# Reviewing an antibody Fv against RBM12

A tyrosine on a β-strand of human RNA-binding protein 12 (RBM12) is the landmark of this site, sharing the surface with a phenylalanine and several polar and basic side chains. The binder is an antibody Fv with a heavy chain (HC) and a light chain (LC). All structures and binding outcomes here are computed, and none has been checked by experiment.

Target: FCVYLKGLPFEAENKHVIDFFKKLDIVEDSIYIAYGPNGKATGEGFVEFRNEADYKAALCRHKQYMGNRFIQVHPITK

Starting design: VH: QVQLVQSGAEVKKPGASVKVSCKASGYTFTSYHMNWVRQAPRQGLEWMGMIQPSEDETIYAQKFKDRVTMTRDTSTSTVYMELSSLRSEDTAVYYCARSGWDTGDYYFDYWGQGTLVTVSS VL: DIVMTQTPLSLSVTPGQPASISCRSSESLLFGDGETYFYWYLHKPGQPPQLLIYLGSNRASGVPDRFSGSGSGTDFTLKISRVEAEDVGVYYCMQSLEMPYTFGGGTKVEIK

Computed backbone of the complex, before any changes:
């Protein structure tokens, strides 16, 4: 039960992903934030949920704000 | 039909606070954000922040975050905006404006009639 | 903050003639979902502001088809094909891609 994240803020950290999905049962060890060669976030990431209900609730947070910009939440196809 | 009805005009002295109400009707109050936008005399529009009534979650523009408080009463479908430590430059017409919550439609489709707040010494 | 720059500051238009208003943003308003988070509002005398155009080019409900929005990324145009007396007011552009939401300075439209 994984989602793909796009549009993450430049300064995004695991704690921001945890707060964005508050009240949902995430697999914290699964949080991945992509970084480029300069050590800055690329805006992509993913995270796993422990059950289908929380996974579906996570998809409904598509276009909700993390910081001053909203982000995209997509199902993983592969 | 959607209606947003605001409280009446207010006159305040510098350093005081003002609390403006916005009563919503004609839609599911908790399914939309409520925004506050102001317009000072001979100036443009300025967004102050928004509240999601079901979660009582607020987001404030940085310029106002230390002075503005937005609250709601779901039993009366009413949002409140309180601005503290008033200055003469806070003289403006204050509007409430609705935007989408679950759809992420962050634009203002319905506006209240406006509330004039005058701050003078 | 994203700066929204409107031109002109005012227009004086003969009834039945076209009008055009421009807005430029300091950053692209195109989001990764393919939508452009850009809007036009009209503030008529004695009324609250009203939505004209949402998400770049879509006409809001009840808005006459003489209003059209166009543009890309940072440059946007509102056109009124035939200005009528009821179109008098101040037109504002807005972006909602980044908080704080920001408005253009406004364009006052008057009838000659």
């Amino acid at each position: 039960f994984c989602v793909y994240l796009k549009g993450l803020p430049f300064e995004a950290e695991n704690k921001h992903v945890i707060d964005f999905f508050k009240k949902l049962d995430i697999v914290e060890d699964s949080i991945y934030i992509a970084y480029g060669p300069n050590g800055k976030a690329t805006g992509e990431g993913f995270v796993e949920f422990r059950n289908e209900a929380d996974y579906k609730a996570a998809l409904c947070r598509h276009k909700q704000y993390m910081g001053n910009r909203f982000i995209q939440v997509h199902p993983i196809t592969k | 039909q959607v209606q947003l009805v605001q409280s009446g005009a207010e006159v305040k002295k510098p350093g005081a606070s003002v609390k403006v109400s916005c009563k919503a009707s004609g839609y599911t109050f908790t399914s939309y954000h409520m925004n506050w936008v102001r317009q000072a005399p001979r100036q443009g529009l300025e967004w102050m922040g928004m509240i999601q009534p079901s979660e009582d979650e607020t987001i404030y523009a940085q310029k106002f975050k230390d002075r503005v408080t937005m609250t709601r009463d779901t039993s009366t479908s009413t949002v409140y905006m309180e601005l503290s430590s008033l200055r003469s430059e806070d003289t403006a017409v204050y509007y409430c404006a609705r935007s989408g919550w679950d759809t992420g439609d962050y634009y203002f489709d319905y506006w209240g009639q406006g509330t004039l707040v005058t701050v003078s010494s | 903050d994203i700066v929204m720059t409107q031109t002109p500051l005012s227009l004086s238009v003969t009834p039945g003639q076209p009008a055009s208003i421009s807005c430029r943003s300091s950053e692209s308003l195109l989001f990764g979902d393919g939508e452009t988070y850009f809007y036009w509002y009209l503030h008529k005398p004695g009324q609250p502001p009203q939505l004209l155009i949402y998400l770049g080019s879509n006409r809001a409900s009840g808005v006459p088809d003489r209003f059209s929005g166009s543009g890309s990324g940072t440059d946007f145009t509102l056109k009124i094909s035939r200005v009528e007396a009821e179109d008098v007011g101040v037109y504002y552009c807005m972006q909602s891609l980044e908080m704080p939401y920001t408005f253009g300075g406004g364009t006052k439209v008057e009838i000659k």

Numbering runs sequentially along each chain, without an antibody numbering scheme. Binder residues are marked HC or LC. Each trial edits the template, the best design so far, and is compared with it.

## Trial 1: HC Y106V

It would seem that HC Y106V leaves predicted affinity for the target lower. In the template, HC Tyr106 of CDR-H3 rests against target Tyr65 and Phe70 and hydrogen-bonds to the backbone of target Lys63. The valine variant has no reliably modelled binding mode, so its contacts are unknown. A short, branched side chain with no hydroxyl presumably cannot reach both rings and the backbone. The template keeps its tyrosine.

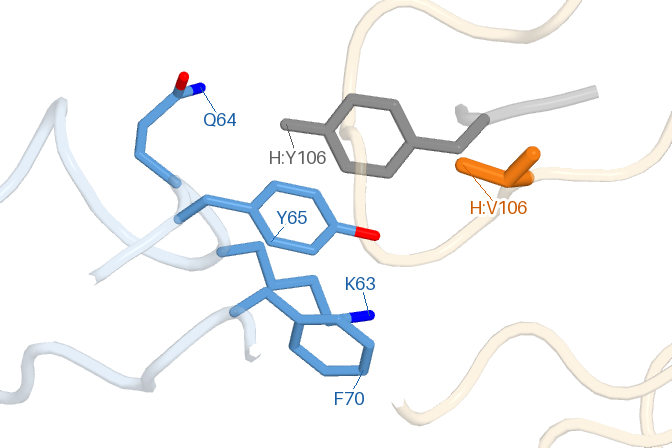
HC Y106V is shown with the old side chain in gray, the new one in orange, and target Lys63, Gln64, Tyr65 and Phe70 in blue. The close-ups each come from a single predicted structure, whose polar contacts are dashed; only those that persist from model to model count as bonds in the text.

## Trial 2: LC G32T

Relative to the template, LC G32T is predicted to bind far better. LC Gly32 in CDR-L1 only grazes target Gln72, whereas threonine hydrogen-bonds to it through both backbone and side chain. Nearby, LC Phe31 gains packing against target Gly7, and LC Leu97 against target Arg69. The new bonds may help, and replacing a flexible glycine may also steady the loop. The edit is carried forward.

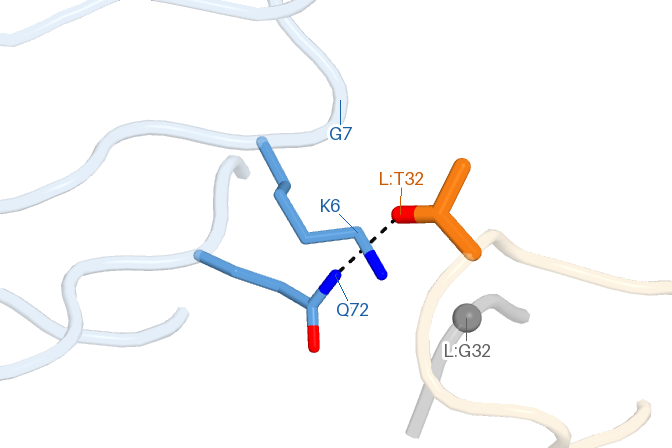
LC G32T is shown beside target Lys6, Gly7 and Gln72.

## Trial 3: HC Y106M and LC F31H

With HC Y106M and LC F31H in place, modelled binding is far weaker than for the template. HC Tyr106 lies against target Lys63, Tyr65 and Phe70, while LC Phe31 covers target Gly7, Phe70 and Gln72. The variant cannot be placed on the target with confidence. Methionine lacks tyrosine's ring and hydroxyl, and histidine is smaller and more polar than phenylalanine, so either edit could be responsible. Neither is kept.

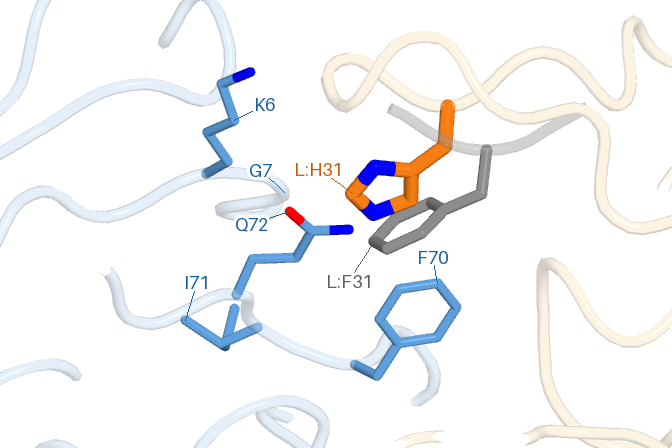
LC F31H is shown with target Lys6, Gly7, Phe70, Ile71 and Gln72.

## Trial 4: LC E98Y

Variant LC E98Y is predicted to be affinity-lowering. LC Glu98 in CDR-L3 sits against target Asn68 and Arg69 and forms a salt bridge with the arginine. Tyrosine retains only the packing against Arg69. The salt bridge from LC Glu27 to that arginine also goes, as does the backbone hydrogen bond from HC Gly104 to target Lys63. New contacts, including LC Leu97 against target Phe70, apparently do not make up for the lost charge pairing. The glutamate stays.

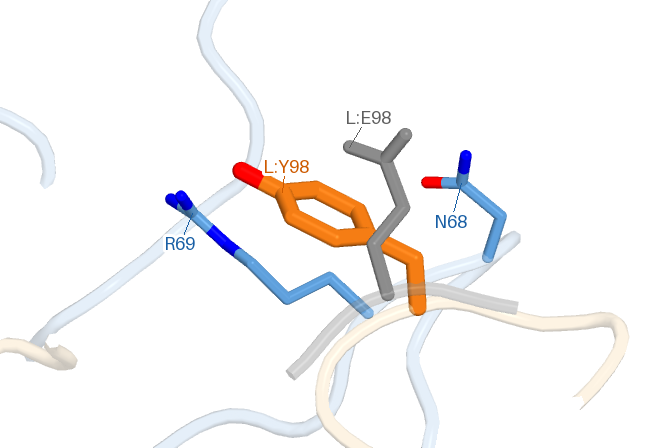
LC E98Y is shown next to target Asn68 and Arg69.

## Trial 5: HC W101H and LC F31Y

Together, HC W101H and LC F31Y seem to leave predicted affinity intact. HC Trp101 in CDR-H3 leans on target Gln64 and bonds to it through its own backbone, while histidine makes only glancing contact. LC Tyr31 preserves the phenylalanine's packing and adds a hydrogen bond to the backbone of target Phe70. Elsewhere, the LC loses some contacts with target Lys63 and Tyr65. A gain may be cancelling a loss, or both edits may be neutral. The template is unchanged.

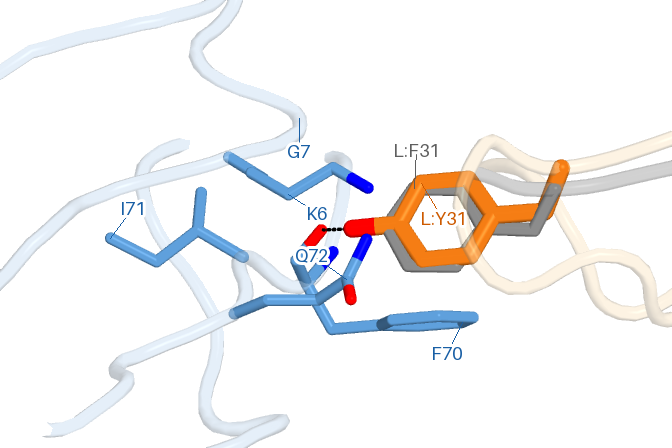
LC F31Y is shown among target Lys6, Gly7, Phe70, Ile71 and Gln72.

## Trial 6: LC F31Y and LC L97I

It would seem that LC F31Y with LC L97I leaves computed affinity higher. LC Tyr31 again bonds to the backbone of target Phe70 and lies against Phe70 and Gln72, though no longer against Gly7. In CDR-L3, LC Leu97 presses on target Arg69, but isoleucine only brushes Asn68, Arg69 and Phe70. LC Asp33 loses its salt bridge with target Lys63. The added hydrogen bond is a plausible source of the gain, although neither edit is tested alone. Both enter the template.

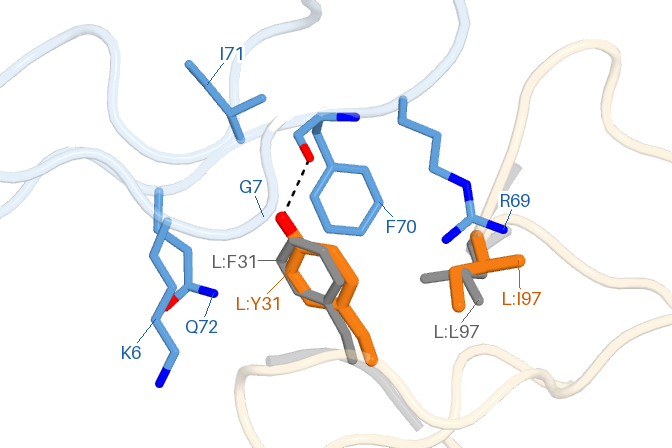
LC F31Y and LC L97I are shown with target Lys6, Gly7, Arg69, Phe70, Ile71 and Gln72.

## Trial 7: LC M99V

Relative to the template, LC M99V is expected to bind about the same. LC Met99 in CDR-L3 nestles against target Tyr65 and Asn68 and shares a backbone-to-backbone hydrogen bond with Asn68. Valine does likewise, which suggests that these contacts do not need methionine's length. Among other shifts, LC Tyr31 meets target Gly7 and LC Tyr101 loses its packing against target Tyr65. The edit is not adopted.

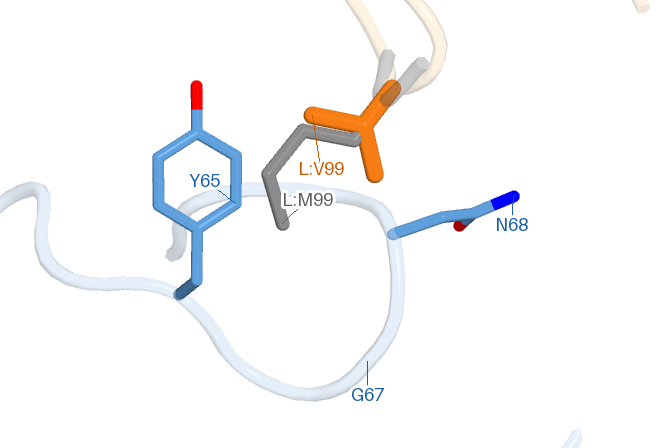
LC M99V is shown beside target Tyr65, Gly67 and Asn68.

## Trial 8: HC W101L

With HC W101L in place, predicted binding is far weaker than for the template. HC Trp101 here hydrogen-bonds to target Gln64 through both backbone and side chain, whereas leucine holds no lasting contact with the target. HC Met50 and HC Ile59 also come away from target Tyr65, and the backbone bond to target Lys63 moves from HC Gly104 to HC Thr103. Histidine is tolerated in the paired edit of trial 5 with little contact to Gln64, so a flat aromatic side chain may matter mainly for supporting the HC loops. Tryptophan stays.

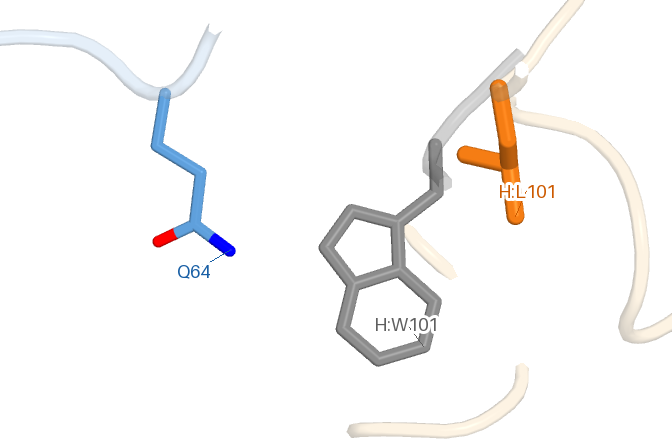
HC W101L is shown next to target Gln64.

## Trial 9: LC M99I

Variant LC M99I is computed to be affinity-preserving. Isoleucine reproduces methionine's packing against target Tyr65 and Asn68 and its backbone bond to Asn68. As with valine, LC Tyr31 gains contact with target Gly7 while LC Tyr101 stops packing against target Tyr65. The position appears to accept β-branching without profiting from it, and the template remains as it is.

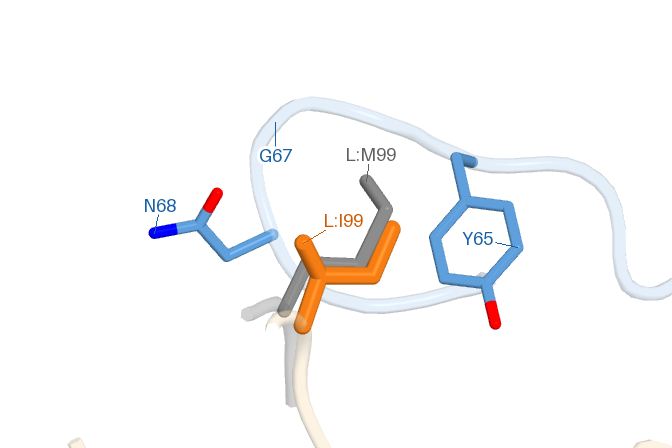
LC M99I is shown with target Tyr65, Gly67 and Asn68.

## Trial 10: LC Y31R

LC Y31R seems to diminish predicted affinity sharply. LC Tyr31 lays its ring against target Phe70 and Gln72 and bonds to the Phe70 backbone, but no trustworthy arrangement of the complex emerges with arginine. The edit removes the ring and brings a positive charge to a site that already holds target Lys6 and Arg69. Both could contribute, and the edit is dropped.

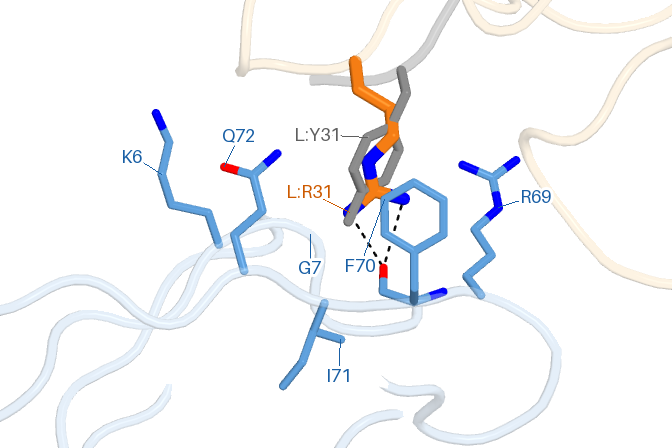
LC Y31R is shown among target Lys6, Gly7, Arg69, Phe70, Ile71 and Gln72.

## Trial 11: LC M99L

It would seem that LC M99L leaves modelled affinity higher. Leucine has the same packing against target Tyr65 and Asn68, and the same backbone bond, as methionine. LC Tyr31 picks up target Gly7, but it does so with valine and isoleucine too, so these contacts do not explain the gain. Unlike those two, leucine leaves LC Tyr101 packed against target Tyr65, hinting at a better fit around that ring. The edit joins the template.

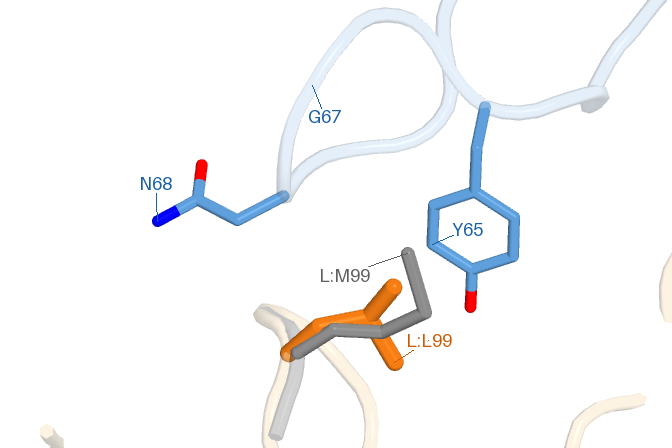
LC M99L is shown next to target Tyr65, Gly67 and Asn68.

## Trial 12: HC M50F and LC T32D

Relative to the template, HC M50F with LC T32D is predicted to bind about the same. In CDR-H2, phenylalanine rests on target Tyr65 just as HC Met50 does. LC Thr32 now lies against target Lys6 and hydrogen-bonds to both Lys6 and Gln72, while aspartate merely skims these residues and Gly7. HC Trp101 also loses its side-chain bond to target Gln64. Either the phenylalanine compensates, or threonine's bonds matter less than having a residue stiffer than glycine. Neither edit is retained.

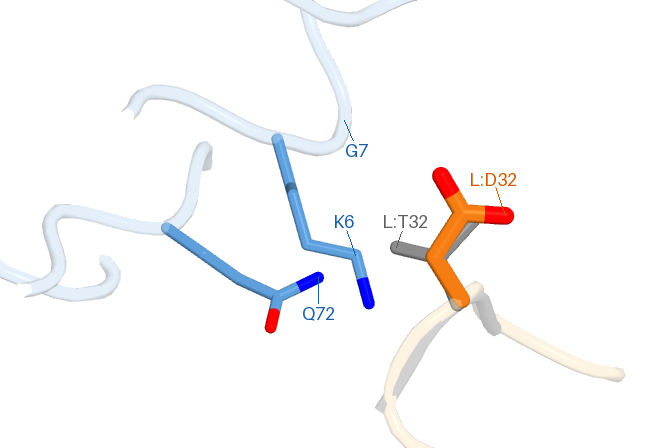
LC T32D is shown beside target Lys6, Gly7 and Gln72.

## Trial 13: HC Y106I and LC L99Y

With HC Y106I and LC L99Y in place, binding is expected to be far weaker than for the template. HC Tyr106 and LC Leu99 both adjoin target Tyr65, and the variant's placement is too uncertain to assign new contacts. Losing the HC tyrosine is a likely cause, given trial 1. A bulky ring at LC position 99 might also crowd the site, but its effect cannot be separated. Both edits are set aside.

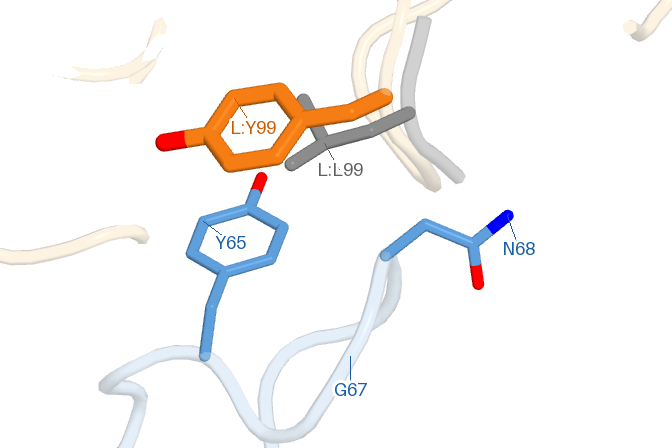
LC L99Y is shown with target Tyr65, Gly67 and Asn68.

## Trial 14: LC L99T

Variant LC L99T is predicted to be affinity-preserving. Threonine keeps leucine's packing against target Tyr65 and Asn68 and its backbone pairing, and adds a further hydrogen bond to Asn68. HC Glu57 gains a salt bridge with target Lys22. These polar contacts may offset the smaller nonpolar surface. The template keeps leucine.

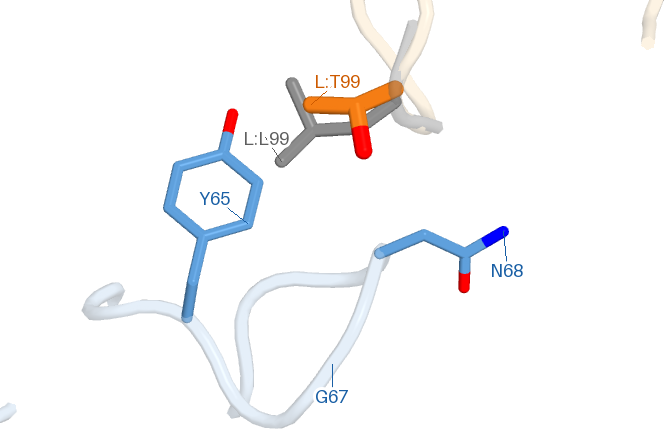
LC L99T is shown beside target Tyr65, Gly67 and Asn68.

## The resulting design

The best design is that of trial 11, carrying LC F31Y, G32T, L97I and M99L on an unchanged HC. It is predicted to bind far better than the start, with moderate confidence in the modelled interface.

Final design: VH: QVQLVQSGAEVKKPGASVKVSCKASGYTFTSYHMNWVRQAPRQGLEWMGMIQPSEDETIYAQKFKDRVTMTRDTSTSTVYMELSSLRSEDTAVYYCARSGWDTGDYYFDYWGQGTLVTVSS VL: DIVMTQTPLSLSVTPGQPASISCRSSESLLYTDGETYFYWYLHKPGQPPQLLIYLGSNRASGVPDRFSGSGSGTDFTLKISRVEAEDVGVYYCMQSIELPYTFGGGTKVEIK

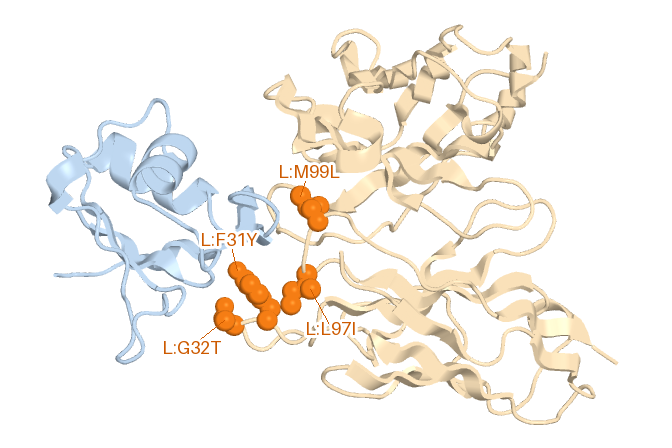
The whole final complex is shown with the target in pale blue, the binder in pale orange and the side chains that differ from the start as orange spheres.

## What RBM12 wants from a binder

The predictions favor aromatic side chains along the target stretch from Lys63 to Gln72. Tyrosine at HC 106 spans target Tyr65 and Phe70, tyrosine at LC 31 covers Phe70 and Gln72, and each also bonds to the target backbone. HC 101 favors tryptophan beside target Gln64, with histidine tolerated in one paired edit.

Around these rings, the models prefer glutamate at LC 98 to pair with target Arg69, and threonine over glycine at LC 32, near target Lys6 and Gln72. LC 99 keeps its backbone bond to target Asn68 with several small or medium side chains, among which leucine ranks above methionine and threonine about matches leucine. Isoleucine at LC 97 is acceptable, though its own contribution is unknown.

The predictions argue against aliphatic replacements at HC 106, leucine at HC 101, arginine at LC 31, and trading the charge at LC 98 for a tyrosine ring.